# Side-chain swaps in a minibinder against a metal-binding protein

The target was a metal-binding protein, or possibly one domain of it: MARLKYVRHGIKREHRIIEGILPLLERISDMEGVAKVIPAMISHSQVRGTGHPELRFQRETPSGFKLLAHSKRSIQEIFVVVEQSKKEEVKDKLL

The starting binder was: MTIIDIIMNYLKKQNLDYDVEIHEYKDLKGERIAQLRFTKKLKNGEGEHPKSTYKSLKLKNRTEEEVINFLKEMIKLADEYFEFVSQ

Backbone model:
Amino acid sequence: MARLKYVRHGIKREHRIIEGILPLLERISDMEGVAKVIPAMISHSQVRGTGHPELRFQRETPSGFKLLAHSKRSIQEIFVVVEQSKKEEVKDKLL
Amino acid sequence: MTIIDIIMNYLKKQNLDYDVEIHEYKDLKGERIAQLRFTKKLKNGEGEHPKSTYKSLKLKNRTEEEVINFLKEMIKLADEYFEFVSQ
Repeated sequence: MARLKYVRHGIKREHRIIEGILPLLERISDMEGVAKVIPAMISHSQVRGTGHPELRFQRETPSGFKLLAHSKRSIQEIFVVVEQSKKEEVKDKLL
Repeated sequence: MTIIDIIMNYLKKQNLDYDVEIHEYKDLKGERIAQLRFTKKLKNGEGEHPKSTYKSLKLKNRTEEEVINFLKEMIKLADEYFEFVSQ
């Protein structure tokens, strides 16, 4: 069985989406042919970004695409699941 | 039995092949939150790297049924997530 752990903290602000990225993800989620937009957990980047939220195409996957969101020292993988028949149309819009 | 006990007991019985961390905290409004963080070590073309996803539950006034339904949904989302990120 895999590890199961419980941790208690004090007061905390939780960010599910890198600040400023949510409107971009909502736009992608509204595209015809996009079934889901799945943000991964935010992680730390050793490379400091420009301070402006950026979302860039990273690679194609069998189910759709992988994008990378970056702002300051935060990065977040974004997985876009698409209808197969619309995959190329969605790709053109993401590029 | 606390809501955390319910969560821990349910997850132990599932024999998941990924790690689960339960992070309890208070948000800025003072609400007690349980963040369930699921982590799996995956191999892909970019090397070996742990992948994590999470979902949070407000703990106030939850029934056991609501907690179990949340856990089922979270496991489904985690399984789906790990499938996509392994591609």

All structures and outcomes described here were computed rather than measured, and remain unverified predictions.

## Mutant 1: T53I

Binder Thr53, in strand 3, had no steady contact with the target. Set against the starting design, the T53I mutant was predicted to bind more weakly. It could not be placed on the target with confidence, so contacts offered no explanation. The starting design remained the incumbent, the best design so far.

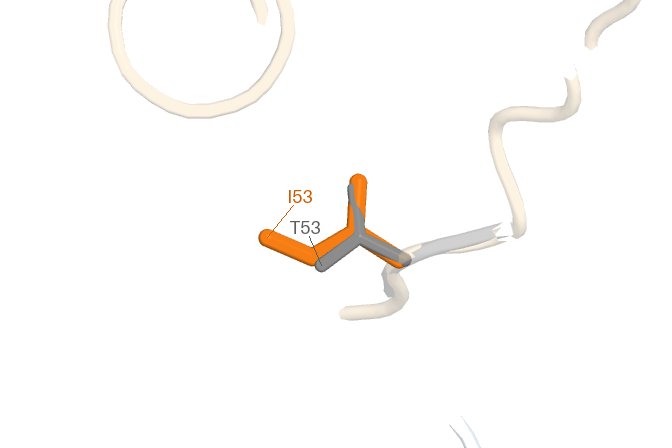
T53I is overlaid on the earlier pose, with the old side chain gray and the new one orange; target residues, blue in close-ups, are too distant to appear. These views use one predicted model apiece and draw its polar contacts as dashes; the text goes by what most predictions agree on, which may be fewer bonds.

## Mutant 2: K51E

Binder Lys51, in strand 3, formed a salt bridge with target Glu77 but sat near the like charge of target Lys66. I'd call K51E a predicted winner for binding, and it became the incumbent. Glu51 had no steady partner in this model, but binder Thr53 and Tyr54 gained hydrogen bonds to the target backbone. Relieving repulsion from Lys66 may have let the strand settle.

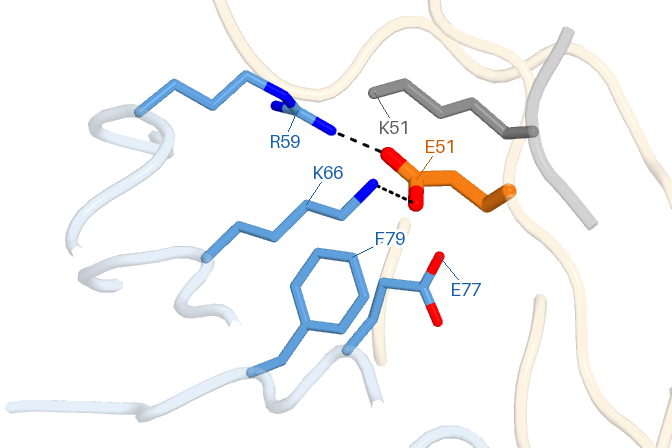
K51E is shown with target Arg59, Lys66, Glu77 and Phe79.

## Mutant 3: Y18T/K26R/F84V

Binder loop residue Tyr18 grazed target Ala2 and Arg3. Binder Lys26, in strand 1, paired its backbone with target Gly10 and Lys12 and rested against Ile11, while binder Phe84, in helix 2, lay on target Ile38. The predicted annotation was strongly affinity-enhancing, and all three swaps were carried forward.

Thr18 stayed peripheral, Arg26 kept only the Lys12 pairing, and Val84 still touched Ile38. Binder Met74 reached target Ile42, and binder Gln87 paired with the backbone of target Ser63. Helix 2 may have seated better, but no single swap could be credited.

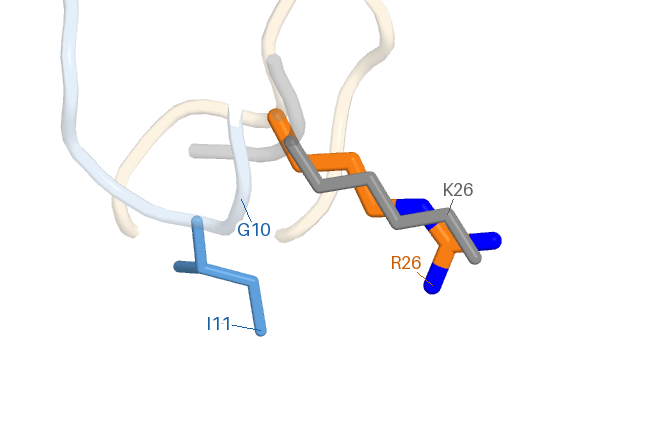
K26R is shown with target Gly10 and Ile11.

## Mutant 4: V20W

Binder Val20, in strand 1, made backbone hydrogen bonds with target Arg3 and Lys5 and nestled against Leu4. The computed verdict on V20W was sharply reduced binding. Trp20 kept those contacts, but binder Met8 and Leu11 lost theirs with target Leu4. The bulky indole probably crowded helix 1 away from this hydrophobic patch.

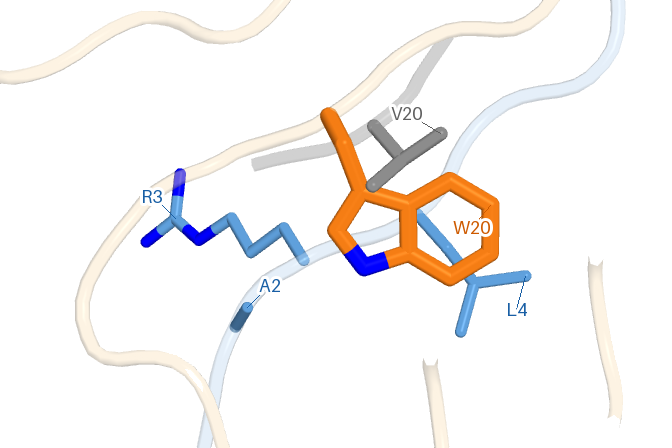
V20W is shown with target Ala2, Arg3 and Leu4.

## Mutant 5: L28K/K55R/Q87M

Binder loop residue Leu28 brushed target Lys12, Lys55 in strand 3 leaned on target Ile42, and the terminal Gln87 hydrogen-bonded through its backbone to target Ser63. The combination was predicted to be highly unfavorable for binding.

Lys28 skimmed target His15, Arg55 added a bond to the backbone of target Ala40, and Met87 kept the Ser63 bonds. However, binder Arg26 lost its pairing with target Lys12, and binder Glu51 and Met74 lost packing. Extra positive charge near the target's basic loop may have hurt, though no swap was isolated.

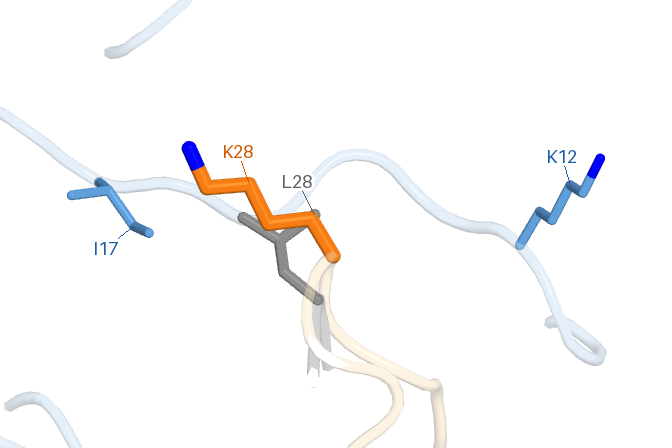
L28K is shown with target Lys12 and Ile17.

## Mutant 6: Y25A

Binder Tyr25, in strand 1, lay against target His9. Under Y25A, modelled affinity fell steeply. Ala25 still touched His9, but despite some new packing elsewhere, binder Thr53 and Tyr54 lost their hydrogen bonds to target Ala40. The aromatic ring likely braced the interface in a way that a methyl group could not.

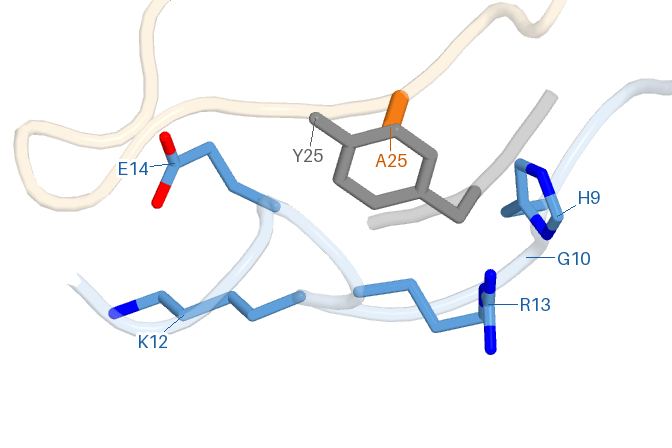
Y25A is shown with target His9, Gly10, Lys12, Arg13 and Glu14.

## Mutant 7: H23I/T53Y/K55F

Binder His23, in strand 1, touched target Val7 and His9 and hydrogen-bonded to the latter. Binder Thr53 bonded to the backbone of target Ala40, and binder Lys55 met target Ile42. Against the incumbent, this mutant was predicted to bind far more weakly. No reliable pose emerged. Losing the histidine's hydrogen bond was one possible cause, inseparable from the added bulk on strand 3.

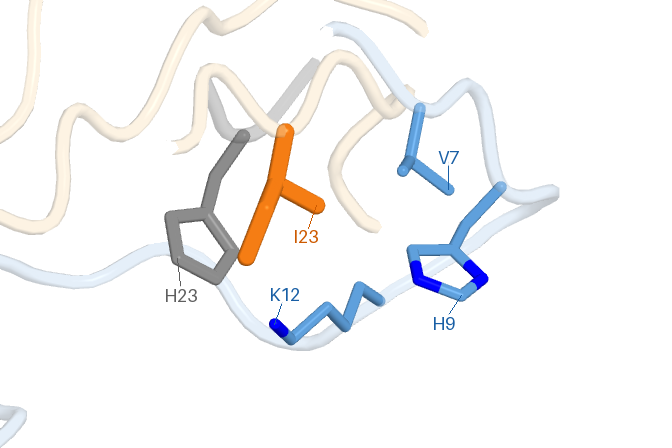
H23I is shown with target Val7, His9 and Lys12.

## Mutant 8: E51Y

In the incumbent, binder Glu51 now formed salt bridges with target Arg59 and Lys66 and touched Phe79, despite the nearby target Glu77. I'd call E51Y a predicted loser by a wide margin. Tyr51 instead bonded to the backbone of target Pro39 and lay on Ala40, while binder Asn44 and His49 lost target Arg59. A neutral ring apparently could not replace a carboxylate beside this basic patch.

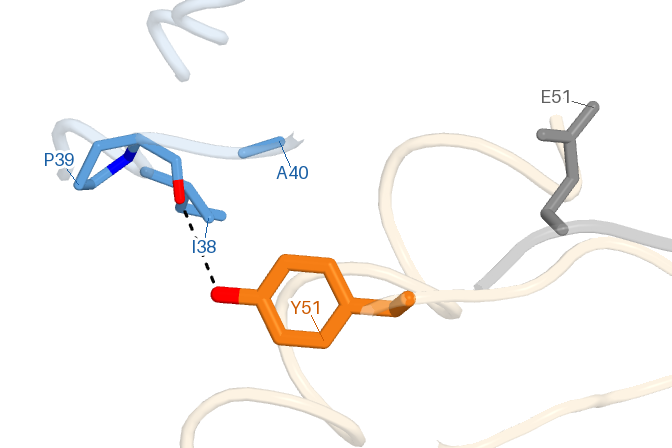
E51Y is shown with target Ile38, Pro39 and Ala40, the old binder overlaid on the new pose.

## Mutant 9: E24Y

Binder Glu24, in strand 1, hydrogen-bonded to target Tyr6 and paired with the backbone of target Val7 and His9. The computed annotation for E24Y was strongly affinity-reducing. The mutant's position on the target was uncertain, so its contacts could not be read. A large ring may have broken the Tyr6 bond and disturbed the strand pairing.

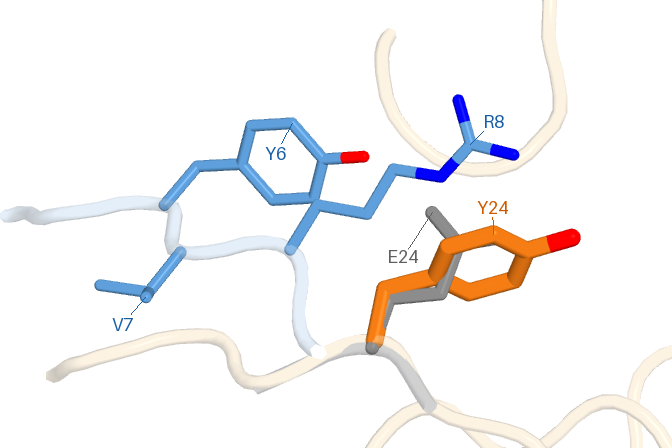
E24Y is overlaid on the earlier pose beside target Tyr6, Val7 and Arg8.

## Mutant 10: Q35I/E51F/T53P

Binder Gln35, in strand 2, only just reached target His15. Binder Glu51 held its salt bridges to target Arg59 and Lys66, and binder Thr53 its bond to target Ala40. The predicted verdict was greatly reduced binding. Without a trustworthy pose, the blame could not be divided, but both the lost charge and a proline within a strand were plausible causes.

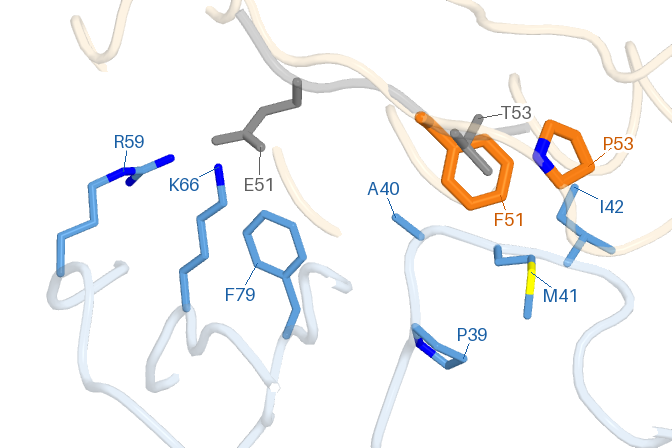
E51F and T53P are overlaid on the earlier pose near target Ala40, Met41, Arg59, Lys66 and Phe79.

## Mutant 11: T53I

Binder Thr53, unengaged in the starting design, hydrogen-bonded to the backbone of target Ala40 in the incumbent. Here T53I was predicted to be favorable for binding, and it became the new incumbent.

Ile53 packed against Ala40, binder Arg37 and Ser52 gained target Met41, and binder Tyr54 gained packing with target Ile42. This seemingly outweighed contacts lost at target Arg59 and Phe79. The same swap had hurt the starting design, so the intervening changes probably brought strand 3 close enough for a hydrophobic side chain to pay off.

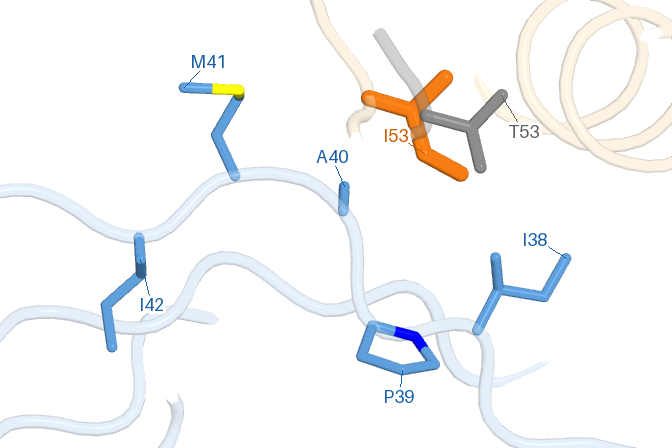
T53I is shown with target Ile38, Pro39, Ala40, Met41 and Ile42.

## Mutant 12: I53P

Binder Ile53 rested on target Ala40. Under I53P, expected affinity dropped sharply. The pose shifted, leaving Pro53 in faint contact with target His15 and breaking the pairing of binder Arg26 with target Gly10 and Lys12. Proline lacks an amide hydrogen and restricts the backbone, so it likely distorted strand 3.

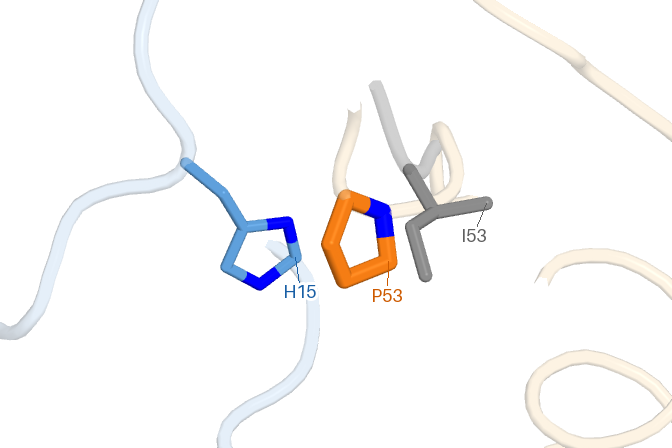
I53P is shown with target His15, the old binder overlaid on the new pose.

## Mutant 13: D17P

Binder Asp17, in a loop, made only glancing contact with target Ala2. The D17P mutant and the incumbent were predicted to bind about equally, and the swap was not kept. Pro17 remained just as marginal, and binder Glu24 picked up target Arg8. This peripheral loop seemed to accept proline much more readily than strand 3 had.

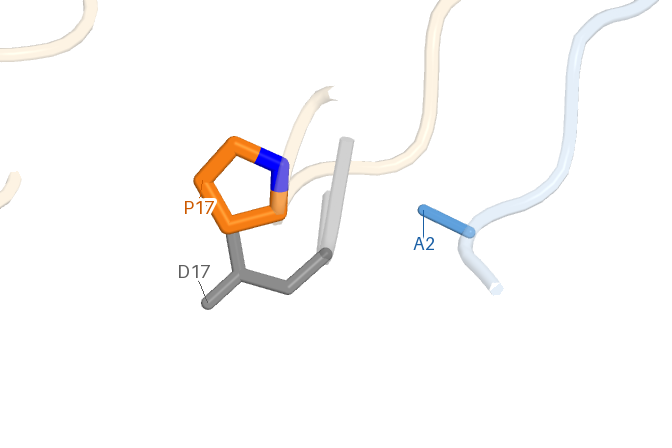
D17P is shown with target Ala2.

## Mutant 14: S52L

Binder Ser52, in strand 3, sat against target Met41. I'd call S52L a heavy loser for predicted binding. Leu52 scarcely reached target Ala40 and Met41, and binder Arg37 also lost Met41. The larger side chain gave less packing, which suggested that the site had room only for a small residue.

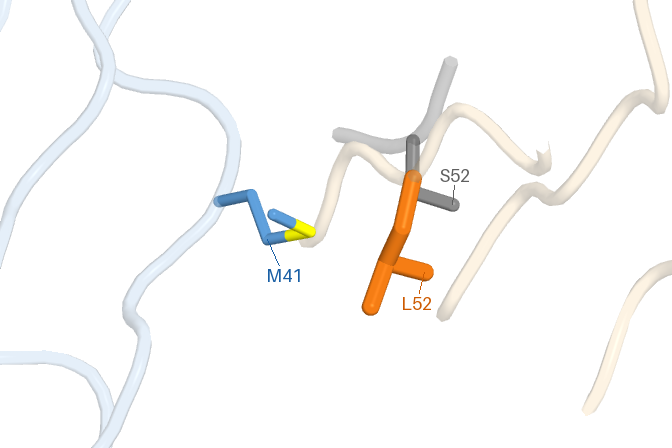
S52L is shown with target Met41.

## Mutant 15: H23E/E51K/Y54N

Binder His23 engaged target Val7 and His9, and binder Glu51 bridged to target Arg59 and Lys66. Binder Tyr54, in strand 3, bonded to the target backbone at His15 and Ala40 and covered Met41 and Ile42. The modelled annotation was severely affinity-reducing. No dependable pose was found. Reversing the charge at position 51 while removing two well-placed rings probably weakened several anchors at once.

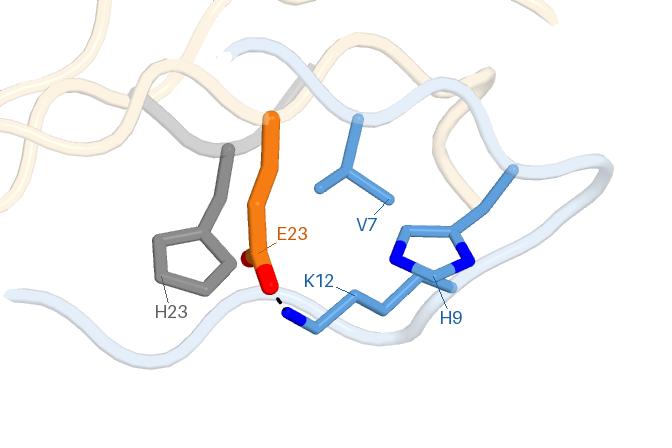
H23E is shown with target Val7, His9 and Lys12.

## Mutant 16: E80Q

Binder Glu80, in helix 2, touched target Lys36 and Ile38 and formed a salt bridge with the lysine. The computed verdict on E80Q was essentially unchanged binding, so the incumbent stayed. Gln80 kept the packing and hydrogen-bonded to Lys36, suggesting that the charge itself was dispensable.

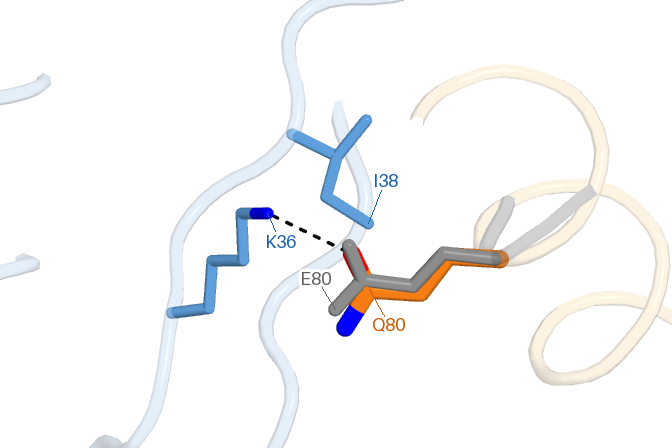
E80Q is shown with target Lys36 and Ile38.

## Mutant 17: I22L/I53W/E80Y

Binder Ile22, in strand 1, paired with the backbone of target Lys5 and Val7 and lay against Leu4 and Tyr6. Binder Ile53 touched target Ala40, and binder Glu80 engaged target Lys36 and Ile38. Together, the swaps were predicted to be unfavorable for binding.

Leu22 lost Leu4, Trp53 stayed on Ala40, and Tyr80 kept its packing without the salt bridge. Binder Tyr81 and Val84 lost target Phe79 and Ser63, respectively. Since E80Q had been tolerated, poorer packing was a likelier cause than lost charge, though no single swap could be blamed.

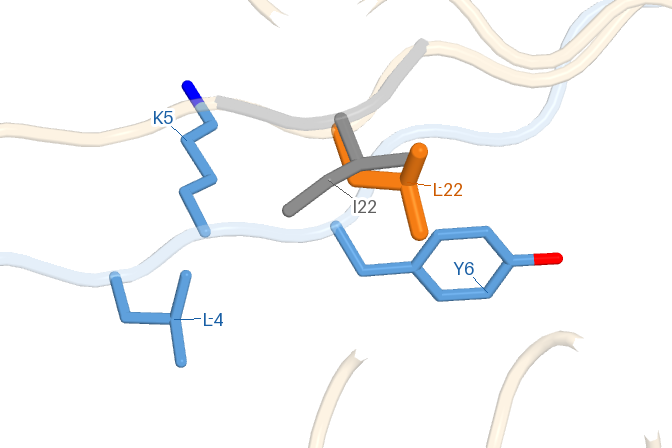
I22L is shown with target Leu4, Lys5 and Tyr6.

## Mutant 18: R37I

Binder Arg37, in strand 2, leaned on target Met41. Under R37I, predicted affinity held roughly steady, and the incumbent stayed. Ile37 preserved that contact, although binder Leu28 lost target Arg13. The arginine had probably contributed through its aliphatic stem, which isoleucine could replace.

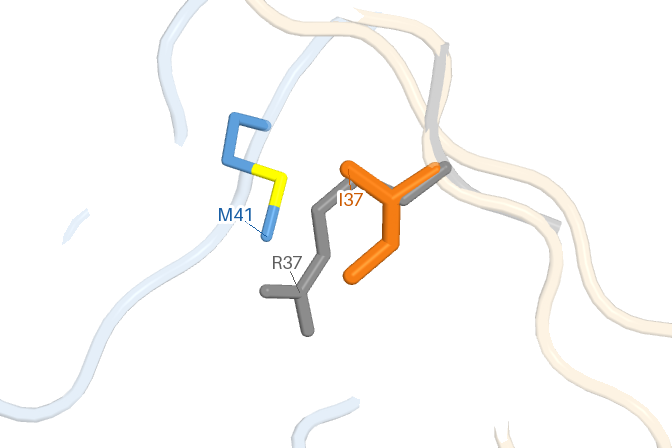
R37I is shown with target Met41.

## The final design: Y18T/K26R/K51E/T53I/F84V

The overall best was mutant 11, which had a confidently modelled interface and was predicted to bind far better than the start.

Its sequence was: MTIIDIIMNYLKKQNLDTDVEIHEYRDLKGERIAQLRFTKKLKNGEGEHPESIYKSLKLKNRTEEEVINFLKEMIKLADEYFEVVSQ

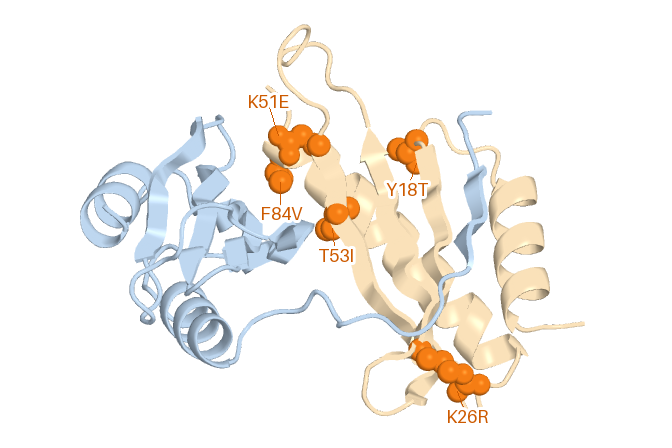
The final complex is shown with the target pale blue, the binder pale orange and the side chains changed from the start as orange spheres.

## What this target wanted from a binder

The predictions favored a binder strand, residues 20 to 26, paired backbone to backbone with the target between Arg3 and Lys12. Along it, they favored compact hydrophobics at 20 and 22, which shared target Leu4 and Tyr6 with helix 1. Histidine at 23 and tyrosine at 25 suited target His9, and glutamate at 24 suited target Tyr6.

On strand 3, they favored an acid at 51 facing target Arg59 and Lys66, a small residue at 52, and, once the strand was seated, isoleucine at 53 against target Ala40. Binder Tyr54 covered target Met41 and Ile42, though it was never changed alone. In helix 2, binder Tyr81, Val84 and Val85 supplied hydrophobic cover around target Phe79.

Binder positions 17, 37 and 80 tolerated the single swaps tried. The predictions argued against extra bulk at 20, 24 or 52, trimming the ring at 25, giving up the acid at 51, and placing proline at 53.